# Swapping side chains on a nanobody against a bacterial RNase P protein

## The starting design and how it sits

The target is the protein component of ribonuclease P from Clostridia, the partner of the catalytic RNA that trims the 5′ ends of precursor tRNAs. The binder is a nanobody. The structures, contacts and binding outcomes described here were all computed; none was measured at the bench.

Target sequence: MPDVAQGLVLMLPERIRLRKSKEFQRVYLDGKAFYGKFITLRVLSRGDLDDTRFGFAPSRKIRRAVDRNLVKRRYREICRKCYPFLKSGYDVVVNIKESAVTATFAELRDDFYGLLKRAGLFLTS

Starting nanobody sequence: DVQLQASGGGSVQAGGSLRLSCVASQNISSDDTMGWYRQVPGSQRERVALINGDTTWIAGSVEGRFTISRDNAKNSIYLQMNNLKPEDSAVYYCRAWSYDDYWGQGTQVTVSS

A model of the two together, with the target as the first chain:
């Protein structure tokens, strides 16, 4: 079985996904925005010790479903790789721009990690 | 599936040292994160140490006393615990973030004053 298909199904456990529109709306209302080349990262501190949760929202300008699913899949894998090193207690929305569809995996990863660092989400020693 | 076997726990006096080992049943890529967690009864598991490639993270409460390392040839990670204190007493668990989220069985560490 190709790693891509299996890995995408298992990349980000349900317990760390934002699922409800109310949760997304709170991040949009109260979160702080960090602007990258391929995404906008919106970060809200919940003030608790529970797992940080992620929601991936492709731009409506990405008109083809296969492209929306592709960019979501790529960002979930990138997130899975760094997730253990992230602080707890946040809700994060990743708004994915149209330009992400043609970017390389490394370009998406570097943009995402740079924003997480600027947002202070990586664990400190 | 991947199975993680943690060992090396035991009883030790305060100030002593222990080395925990975690062996994976299959090769785990150096690009995947492995780590150690601990749990005192009635509390949530807490992160103690993480390793991914050459990158490590150590919790502030044990910084300077605990060190995480990996031996890729043996599919193993280690936790060297020096200058142990009674508050380090806990069940220690290893974890791997690969295609799925894997936990080992715990190994008990007991530090007496």
């Amino acid at each position: 079985m190709p790693d891509v298909a299996q890995g995408l199904v298992l990349m980000l456990p349900e317990r760390i996904r934002l699922r409800k529109s109310k949760e997304f709306q709170r991040v949009y209302l109260d979160g702080k925005a960090f602007y990258g080349k391929f995404i906008t990262l919106r970060v809200l501190s919940r003030g608790d010790l529970d797992d940080t949760r992620f929601g991936f929202a492709p731009s409506r300008k990405i008109r083809r479903a296969v492209d929306r699913n592709l960019v979501k899949r790529r960002y979930r894998e990138i997130c899975r790789k760094c997730y253990p090193f992230l602080k707890s207690g946040y809700d994060v929305v990743v708004n994915i721009k149209e330009s992400a569809v043609t970017a390389t995996f490394a370009e998406l990863r570097d943009d995402f990690y740079g924003l997480l660092k600027r947002a202070g989400l990586f664990l400190t020693s | 599936d991947v199975q993680l076997q943690a060992s090396g726990g035991g009883s030790v006096q305060a100030g002593g040292s222990l080395r925990l080992s975690c062996v994976a049943s299959q090769n785990i890529s150096s690009d995947d994160t492995m780590g150690w967690y601990r749990q005192v009864p009635g509390s949530q598991r807490e992160r103690v140490a993480l390793i991914n490639g050459d990158t490590t993270w150590i919790a502030g409460s044990v910084e300077g006393r605990f060190t995480i390392s990996r031996d890729n040839a043996k599919n193993s990670i280690y936790l060297q615990m020096n200058n142990l204190k009674p508050e380090d007493s806990a069940v220690y668990y290893c974890r791997a973030w690969s295609y799925d989220d894997y936990w080992g069985q715990g190994t008990q560490v007991t530090v007496s004053s």

Residues are numbered sequentially along each chain shown, not by an antibody scheme.

In the starting model, the nanobody faced a surface that was part greasy and part positively charged. On the greasy side, binder Leu50, Asn52, Thr55 and Trp57 in CDR2 and Thr33 in CDR1 packed around target Phe85, with Leu50 and Thr33 also against target Pro84. Trp57 reached target Leu123 too, and its side chain hydrogen-bonded to the backbone of target Thr124. Framework Arg47 packed on Leu123 and hydrogen-bonded to target Ser88 and to the backbone of target Pro84 and Leu86.

On the charged side, binder Asp32 (CDR1) formed a salt bridge with target Arg80, and Asp101 (CDR3) formed one with target Arg15. Binder Trp97 packed on target Tyr83 and Pro84, and the backbones of Trp97 and Ser98 hydrogen-bonded to Arg80. One awkward note was binder Arg95, which lay near Arg15, a residue of the same charge.

## Round 1: Thr33 to Val

The swap of CDR1 Thr33 to Val left predicted binding about level, and the baseline stayed as it was. Thr33 had packed against target Pro84 and Phe85, and Val33 did the same. The two side chains are similar in size, which probably explains the small effect; the hydroxyl seemed to add little in this model.

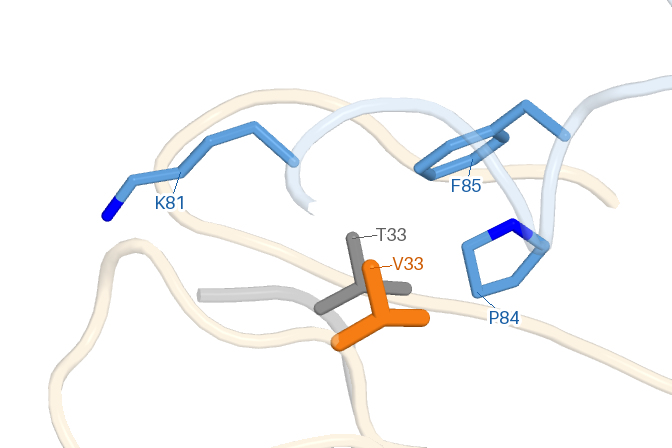
Thr33 to Val, with the old side chain in gray, the new one in orange and target Lys81, Pro84 and Phe85 in blue. Each close-up shows one of several predicted models, with close polar atoms joined by dashes; only those that persist from model to model count as bonds in the text.

## Round 2: Leu50 to Phe, Thr55 to Ser

With Leu50 to Phe and Thr55 to Ser, both in CDR2, computed binding went down sharply, so neither was kept. In the baseline, Leu50 packed on target Pro84 and Phe85, and Thr55 on Phe85. The model found no dependable placement for the variant, so its new contacts cannot be read. A bulkier ring at 50 may have fitted poorly, but the two swaps were not separated.

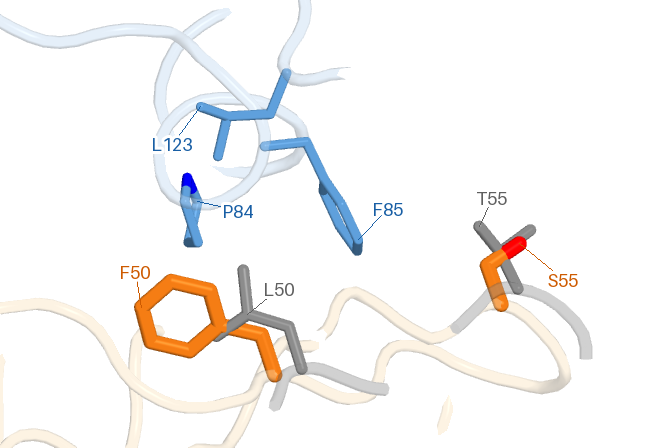
Leu50 to Phe and Thr55 to Ser, beside target Pro84, Phe85 and Leu123.

## Round 3: Leu50 to Gly, Ile51 to Ala, Arg95 to Tyr, Ser98 to His

This set of four, Leu50 to Gly and Ile51 to Ala in CDR2 with Arg95 to Tyr and Ser98 to His in CDR3, was expected to be a much weaker binder, and the baseline held. Leu50 had packed on target Pro84 and Phe85, while Ile51 had only a marginal contact with Phe85. Arg95 sat near the like-charged Arg15 of the target, and Ser98 offered a backbone hydrogen bond to target Arg80. No trustworthy pose emerged for the variant. Gly50 has no side chain to pack with, a likely part of the loss, though the other swaps may have shared in it.

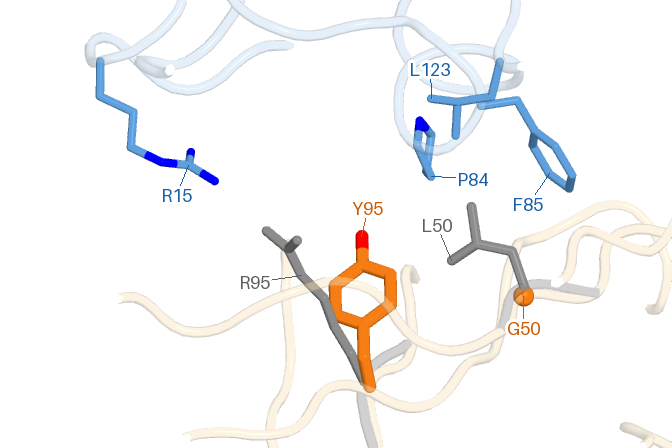
Leu50 to Gly and Arg95 to Tyr, laid onto the earlier design's pose, with target Arg15, Pro84, Phe85 and Leu123.

## Round 4: Leu50 to Tyr, Ser98 to Gly

Leu50 to Tyr with Ser98 to Gly ranked far lower in predicted binding, and both were dropped. The baseline contacts at stake were Leu50 against target Pro84 and Phe85, and the backbone hydrogen bond from Ser98 to target Arg80. The variant's position was again too uncertain to interpret. Tyr is larger and more polar than Leu, which may have suited this greasy spot less well, but Gly98 could also have contributed.

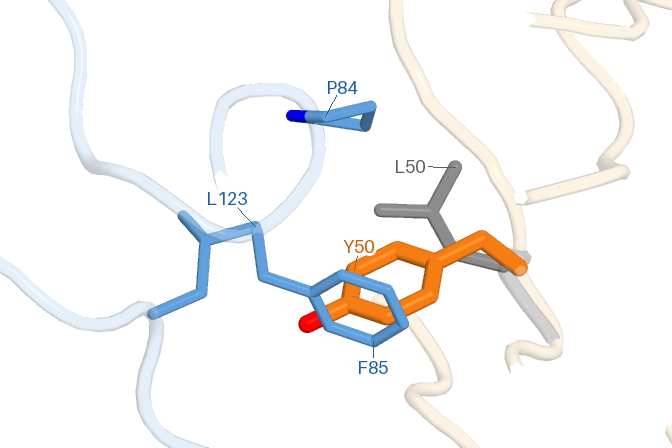
Leu50 to Tyr, laid onto the earlier design's pose, near target Pro84, Phe85 and Leu123.

## Round 5: Asp32 to Gln, Thr55 to Glu, Trp57 to Tyr, Tyr99 to His

Asp32 to Gln, Thr55 to Glu, Trp57 to Tyr and Tyr99 to His together were predicted to diminish binding severely; the baseline did not move. Three of these positions did clear work: Asp32 in its salt bridge with target Arg80, Thr55 against target Phe85, and Trp57 against Phe85 and Leu123 with a hydrogen bond to the backbone of Thr124. Tyr99 made only slight contact with target Gly7, Leu10 and Arg80. The variant had no reliable pose. Gln cannot replace the charge of Asp32, a plausible cost, but nothing here isolates it.

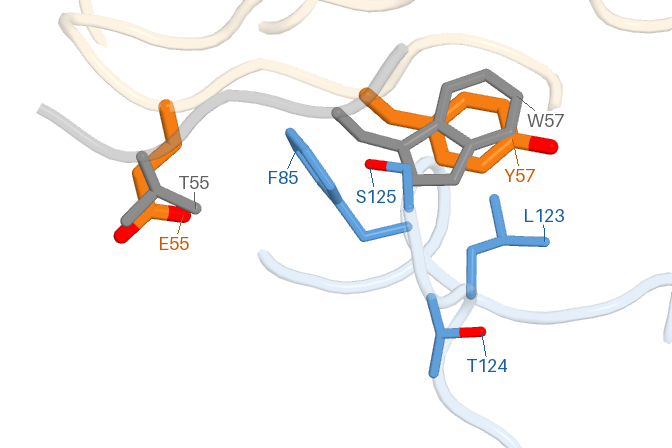
Trp57 to Tyr and Thr55 to Glu, with target Phe85, Leu123, Thr124 and Ser125.

## Round 6: Thr33 to Arg, Leu50 to Tyr, Thr55 to Ile, Ser98 to Trp

Thr33 to Arg, Leu50 to Tyr, Thr55 to Ile and Ser98 to Trp made a variant expected to be a weaker binder, and the baseline carried on. Thr33, Leu50 and Thr55 had all packed around target Phe85, and the Ser98 backbone had hydrogen-bonded to target Arg80. With no settled placement, the replacements' contacts are unknown. Arg33 would have brought positive charge towards a surface already rich in it, one possible factor among four swaps.

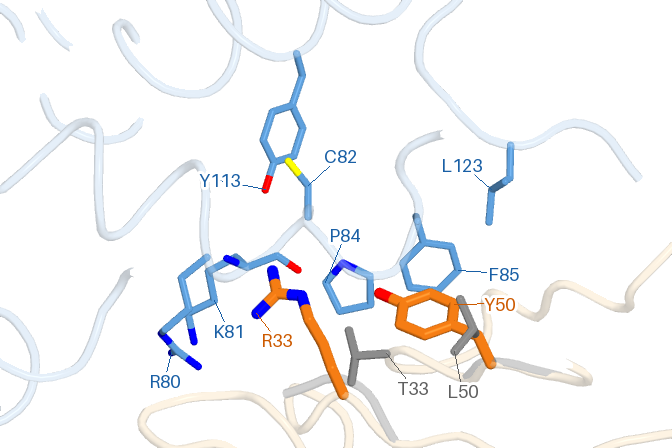
Thr33 to Arg and Leu50 to Tyr, laid onto the earlier design's pose, with target Arg80, Lys81, Cys82, Pro84, Phe85, Tyr113 and Leu123.

## Round 7: Trp97 to Gln, Ser98 to Thr

Trp97 to Gln and Ser98 to Thr, neighbors in CDR3, gave roughly unchanged predicted binding, and the baseline was retained. Gln97 still packed on target Pro84 but lost Tyr83 and the backbone hydrogen bond to Arg80. Thr98 kept only a faint contact with Arg80. Meanwhile binder Tyr99 gained packing on target Val9 and Leu10, which may have offset those losses.

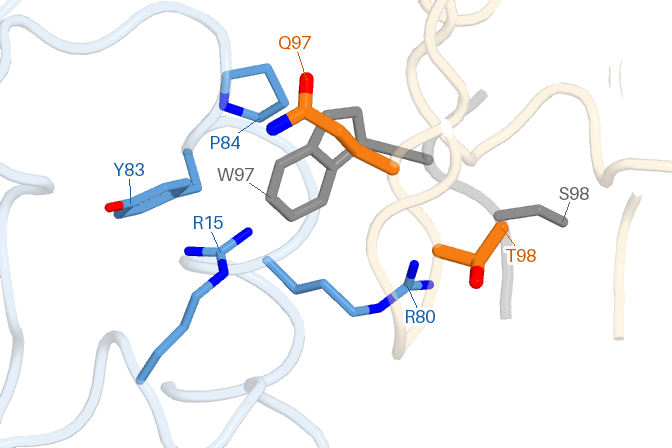
Trp97 to Gln and Ser98 to Thr, facing target Arg15, Arg80, Tyr83 and Pro84.

## Round 8: Thr55 to Met

The single swap of CDR2 Thr55 to Met was predicted to boost binding, and Met55 entered the baseline. Thr55 had packed on target Phe85 alone; Met55 also reached Cys82, Tyr113 and Phe122. The longer, nonpolar side chain probably suits this greasy patch. Around it, Asp31 now packed on target Lys81, and the side chains of Thr33 and Asn52 hydrogen-bonded to the Lys81 backbone. Arg47 lost its bond to Ser88, and Trp97 its packing on Tyr83.

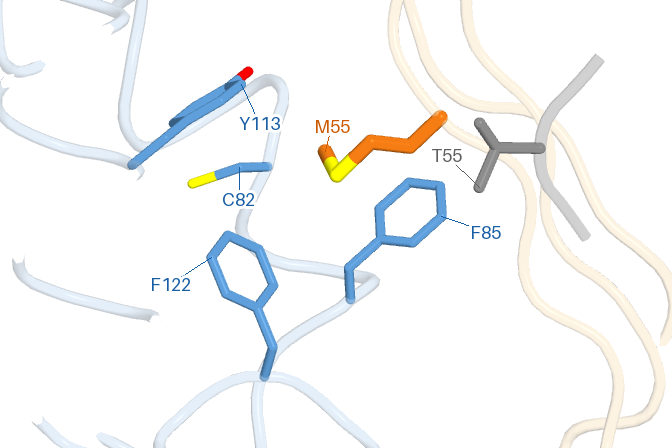
Thr55 to Met, among target Cys82, Phe85, Tyr113 and Phe122.

## Round 9: Leu50 to Ala

Leu50 to Ala, tried by itself, sent computed binding down by a large margin, so Leu50 remained. It had packed on target Pro84 and Phe85, and the variant could not be placed with confidence. With no other swap involved, the drop belongs to this position. Ala is nonpolar too, so the likely deficit is size.

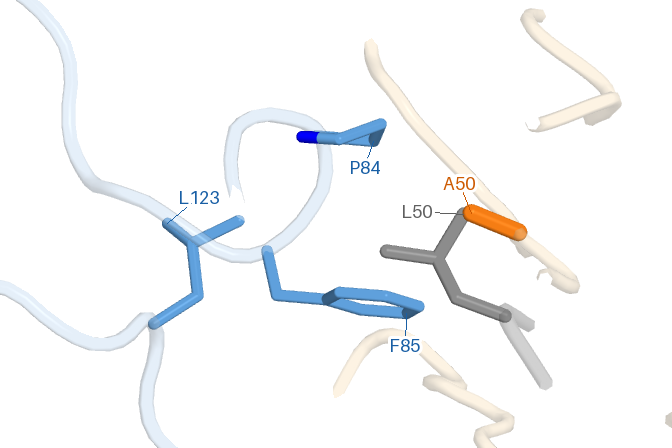
Leu50 to Ala, with target Pro84, Phe85 and Leu123.

## Round 10: Asp32 to Tyr, Ile58 to Tyr, Trp97 to Gln, Ser98 to Asp

Asp32 to Tyr, Ile58 to Tyr, Trp97 to Gln and Ser98 to Asp ranked far lower together in predicted binding, and none was adopted. Asp32 had bridged to target Arg80 while lying near the like-charged Glu77; Tyr32 held no lasting contact. Asp98 made a new salt bridge with Arg80, and Gln97 kept Pro84. Tyr58, like Ile58, only grazed the target, near Thr124 and Ser125. Elsewhere, Asp54 lost a salt bridge with target Arg109, Thr33 its bond to the Lys81 backbone, and Met55 its packing on Phe122. Lost charge pairing at Asp32 and Asp54 may have outweighed the new pair at 98.

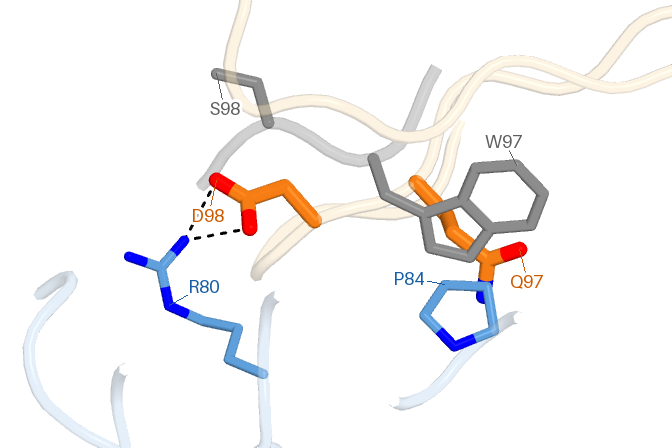
Ser98 to Asp and Trp97 to Gln, beside target Arg80 and Pro84.

## Round 11: Thr33 to Ser, Asn52 to Asp, Asp54 to Ser, Tyr99 to Pro

Thr33 to Ser, Asn52 to Asp, Asp54 to Ser and Tyr99 to Pro formed a variant expected to be a weaker binder; the baseline was unchanged. Ser33 kept target Pro84 but lost Phe85 and the hydrogen bond to the Lys81 backbone. Asp52 still packed on Phe85 without its own bond to that backbone. Asp54 had bridged to target Arg109 and contacted Tyr113, whereas Ser54 held neither. Pro99 traded Met11 for Val9. The missing negative charge at 54 is a reasonable suspect, though not an isolated one.

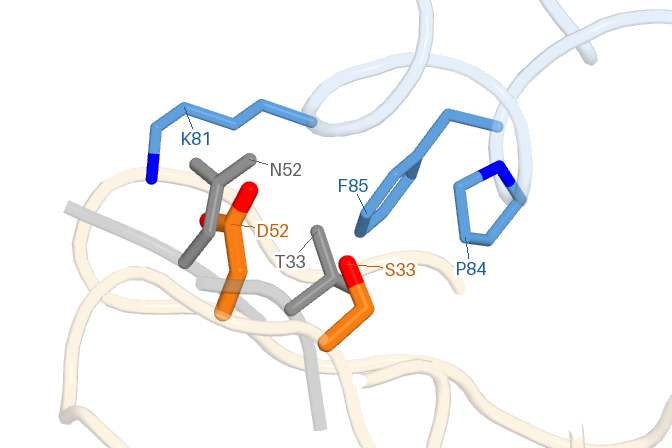
Thr33 to Ser and Asn52 to Asp, with target Lys81, Pro84 and Phe85.

## Round 12: Asp54 to Glu, Ser98 to Thr

Computed binding went up with Asp54 to Glu and Ser98 to Thr, and both joined the baseline. Glu54 preserved the salt bridge with target Arg109 and the hydrogen bond to Tyr113, giving up only packing on Tyr113. Thr98 retained the backbone hydrogen bond to Arg80. Binder Asp32 gained a salt bridge with target Lys81. That extra charge pairing may have helped, but the gain cannot be assigned to either swap.

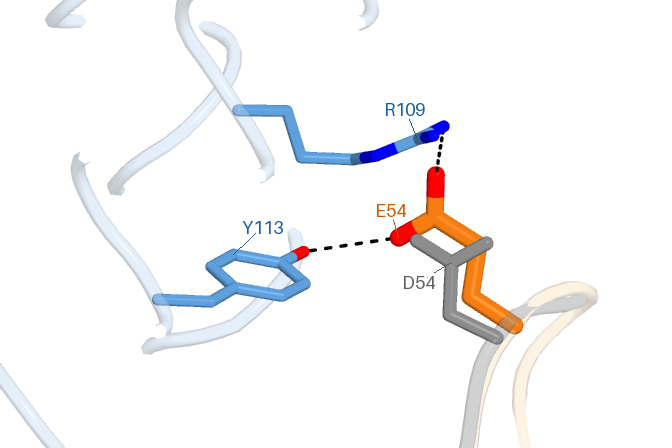
Asp54 to Glu, facing target Arg109 and Tyr113.

## Round 13: Asp31 to Tyr, Thr33 to Ile, Trp97 to Tyr, Tyr99 to Ile

Asp31 to Tyr, Thr33 to Ile, Trp97 to Tyr and Tyr99 to Ile were jointly predicted to diminish binding, and the baseline stood. Several contacts actually broadened: Ile33 packed on target Lys81, Cys82, Pro84 and Phe85, and Tyr97 on Tyr83 and Pro84. Tyr31 still packed on Lys81. Against that, Ile33 lost the hydrogen bond to the Lys81 backbone, Glu54 lost its bond to Tyr113, and Ile99 touched Leu10 and Arg80 only lightly. The lost polar contacts may have mattered more than the added packing.

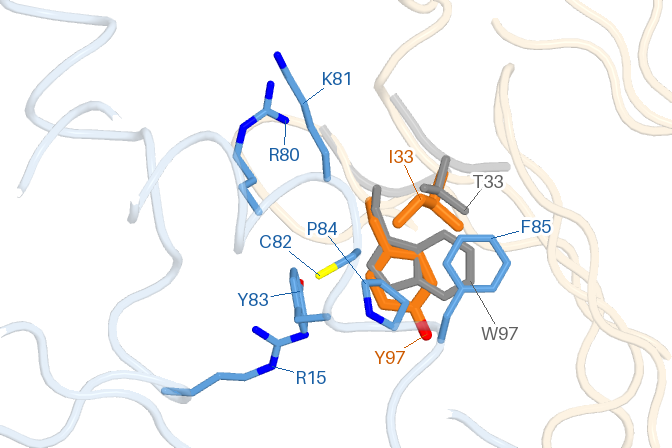
Thr33 to Ile and Trp97 to Tyr, near target Arg15, Arg80, Lys81, Cys82, Tyr83, Pro84 and Phe85.

## Round 14: Gly53 to Asn, Trp97 to Gln

Gly53 to Asn with Trp97 to Gln ranked higher in predicted binding, and both were carried forward. Gln97 kept the packing on target Pro84, and position 53 had no stable contact before or after. Asp101 gained packing on target Arg15, but Asp32 lost its bridge to Lys81, Thr33 its bond to the Lys81 backbone, and Thr98 its backbone bond to Arg80. These contacts do not explain the improvement.

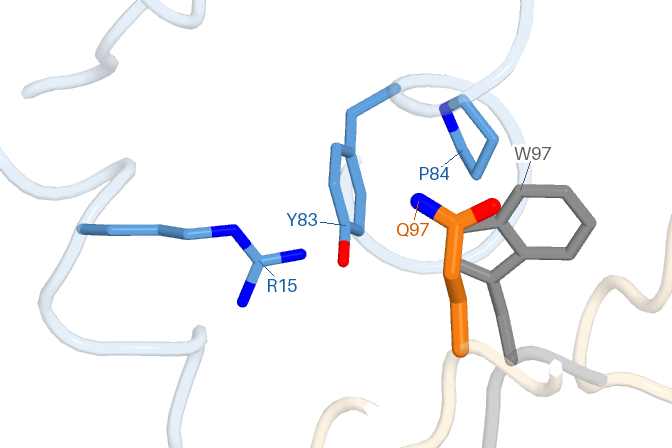
Trp97 to Gln, with target Arg15, Tyr83 and Pro84.

## Round 15: Glu54 to Asp, Met55 to Thr, Gln97 to Thr, Thr98 to Gly

Glu54 to Asp, Met55 to Thr, Gln97 to Thr and Thr98 to Gly led to a much weaker expected binder, and the baseline kept its own residues. Glu54 had bridged to target Lys81 and Arg109 and hydrogen-bonded to Tyr113; Met55 had packed on Cys82 and Phe85, and Gln97 on Pro84. Thr98 made only a slight contact with Pro13. The variant had no dependable pose. Shortening Met55 probably cost greasy contact, but the four effects cannot be separated.

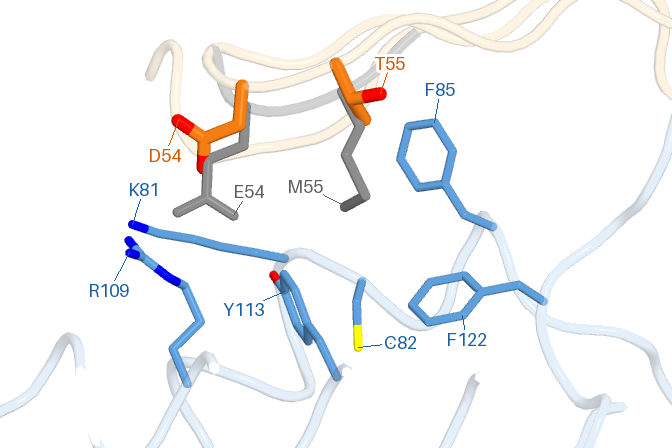
Met55 to Thr and Glu54 to Asp, laid onto the earlier design's pose, with target Lys81, Cys82, Phe85, Arg109, Tyr113 and Phe122.

## Round 16: Ile28 to Leu, Thr56 to Lys, Tyr99 to Trp, Asp100 to Asn

Ile28 to Leu, Thr56 to Lys, Tyr99 to Trp and Asp100 to Asn were together predicted to boost binding, and all four entered the baseline. The visible change was at 99. Tyr99 had packed on target Val9, Met11 and Arg80; Trp99 added Leu10, Arg76 and Glu77. Positions 28 and 100 made no stable contact in either version, and 56 stayed marginal at Phe85. Met55 regained Tyr113. Trp's larger aromatic surface is a likely contributor, not a proven one.

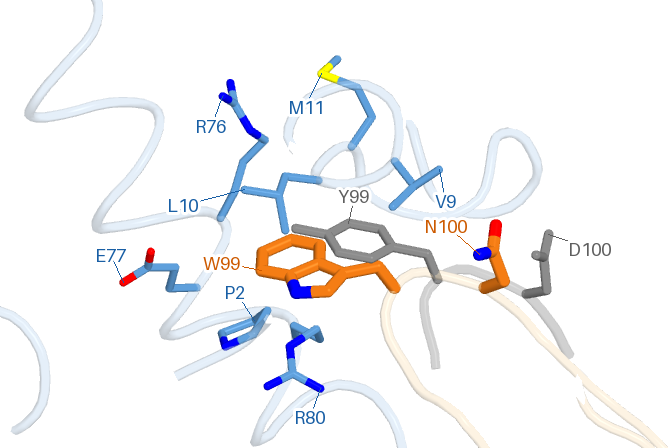
Tyr99 to Trp and Asp100 to Asn, with target Pro2, Val9, Leu10, Met11, Arg76, Glu77 and Arg80.

## Round 17: Asp101 to Tyr

Asp101 to Tyr, a lone swap in CDR3, was expected to make a far weaker binder, so Asp101 stayed. Its salt bridge with target Arg15 disappeared, and Tyr101 only skimmed Arg15 and Tyr83. Trp99 picked up target Leu12 and Pro13, but Arg47 lost its hydrogen bonds to Ser88 and the Leu86 backbone. Loss of the negative charge opposite Arg15 is the simplest reading.

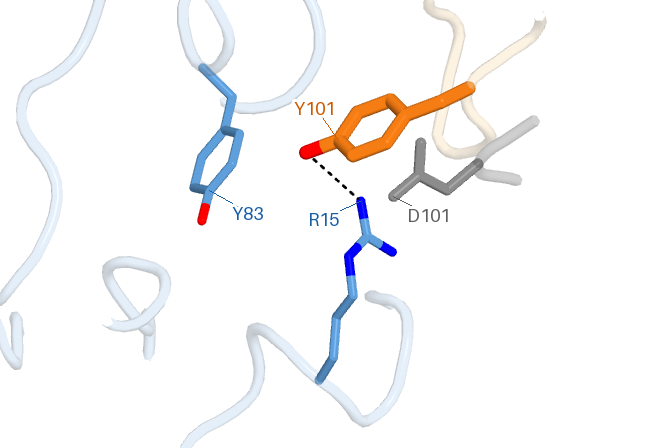
Asp101 to Tyr, beside target Arg15 and Tyr83.

## The final design

The best design was the baseline set in round 16. It carried Ile28 to Leu, Gly53 to Asn, Asp54 to Glu, Thr55 to Met, Thr56 to Lys, Trp97 to Gln, Ser98 to Thr, Tyr99 to Trp and Asp100 to Asn. It ranked far higher than the start in predicted binding, with a confidently modelled interface.

Final nanobody sequence: DVQLQASGGGSVQAGGSLRLSCVASQNLSSDDTMGWYRQVPGSQRERVALINNEMKWIAGSVEGRFTISRDNAKNSIYLQMNNLKPEDSAVYYCRAQTWNDYWGQGTQVTVSS

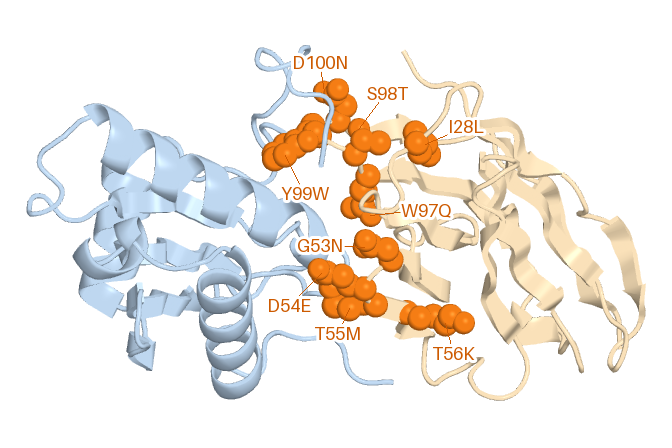
The whole final complex, with the target in pale blue, the binder in pale orange and the side chains that differ from the start as orange spheres.

## What this target wants from a binder

The predictions favor a greasy CDR2 flanked by acidic side chains. Binder Leu50 is the firmest anchor, against target Pro84 and Phe85: Ala alone was costly, and Phe, Gly and Tyr all fell in losing groups. At 55 they favor a long, nonpolar Met near target Cys82, Phe85 and Tyr113, as its solo swap showed. Trp57 is best kept for its contacts with Phe85, Leu123 and Thr124, though Tyr was tried there only in company.

Acidic residues suit the target's basic patches. Asp101 opposite Arg15 has the clearest support, from a single swap. Asp32 near Arg80 and an acid at 54 near Arg109 look valuable too; Glu54 came in with a winning pair, but its advantage over Asp was never isolated.

Other positions are more forgiving or less certain. Thr33 tolerated Val, while its Arg, Ser and Ile versions lost only within groups. Gln97 appears acceptable if it keeps Pro84, and Thr98 was tolerated. A broad aromatic at 99, above all Trp, looks promising along target Val9 to Met11 and Arg76 to Arg80, but arrived with three other swaps.

The predictions advise against trimming or replacing Leu50 and against removing the acid at 101. They also urge caution about giving up the acids at 32 and 54, or trading polar contacts for extra packing alone.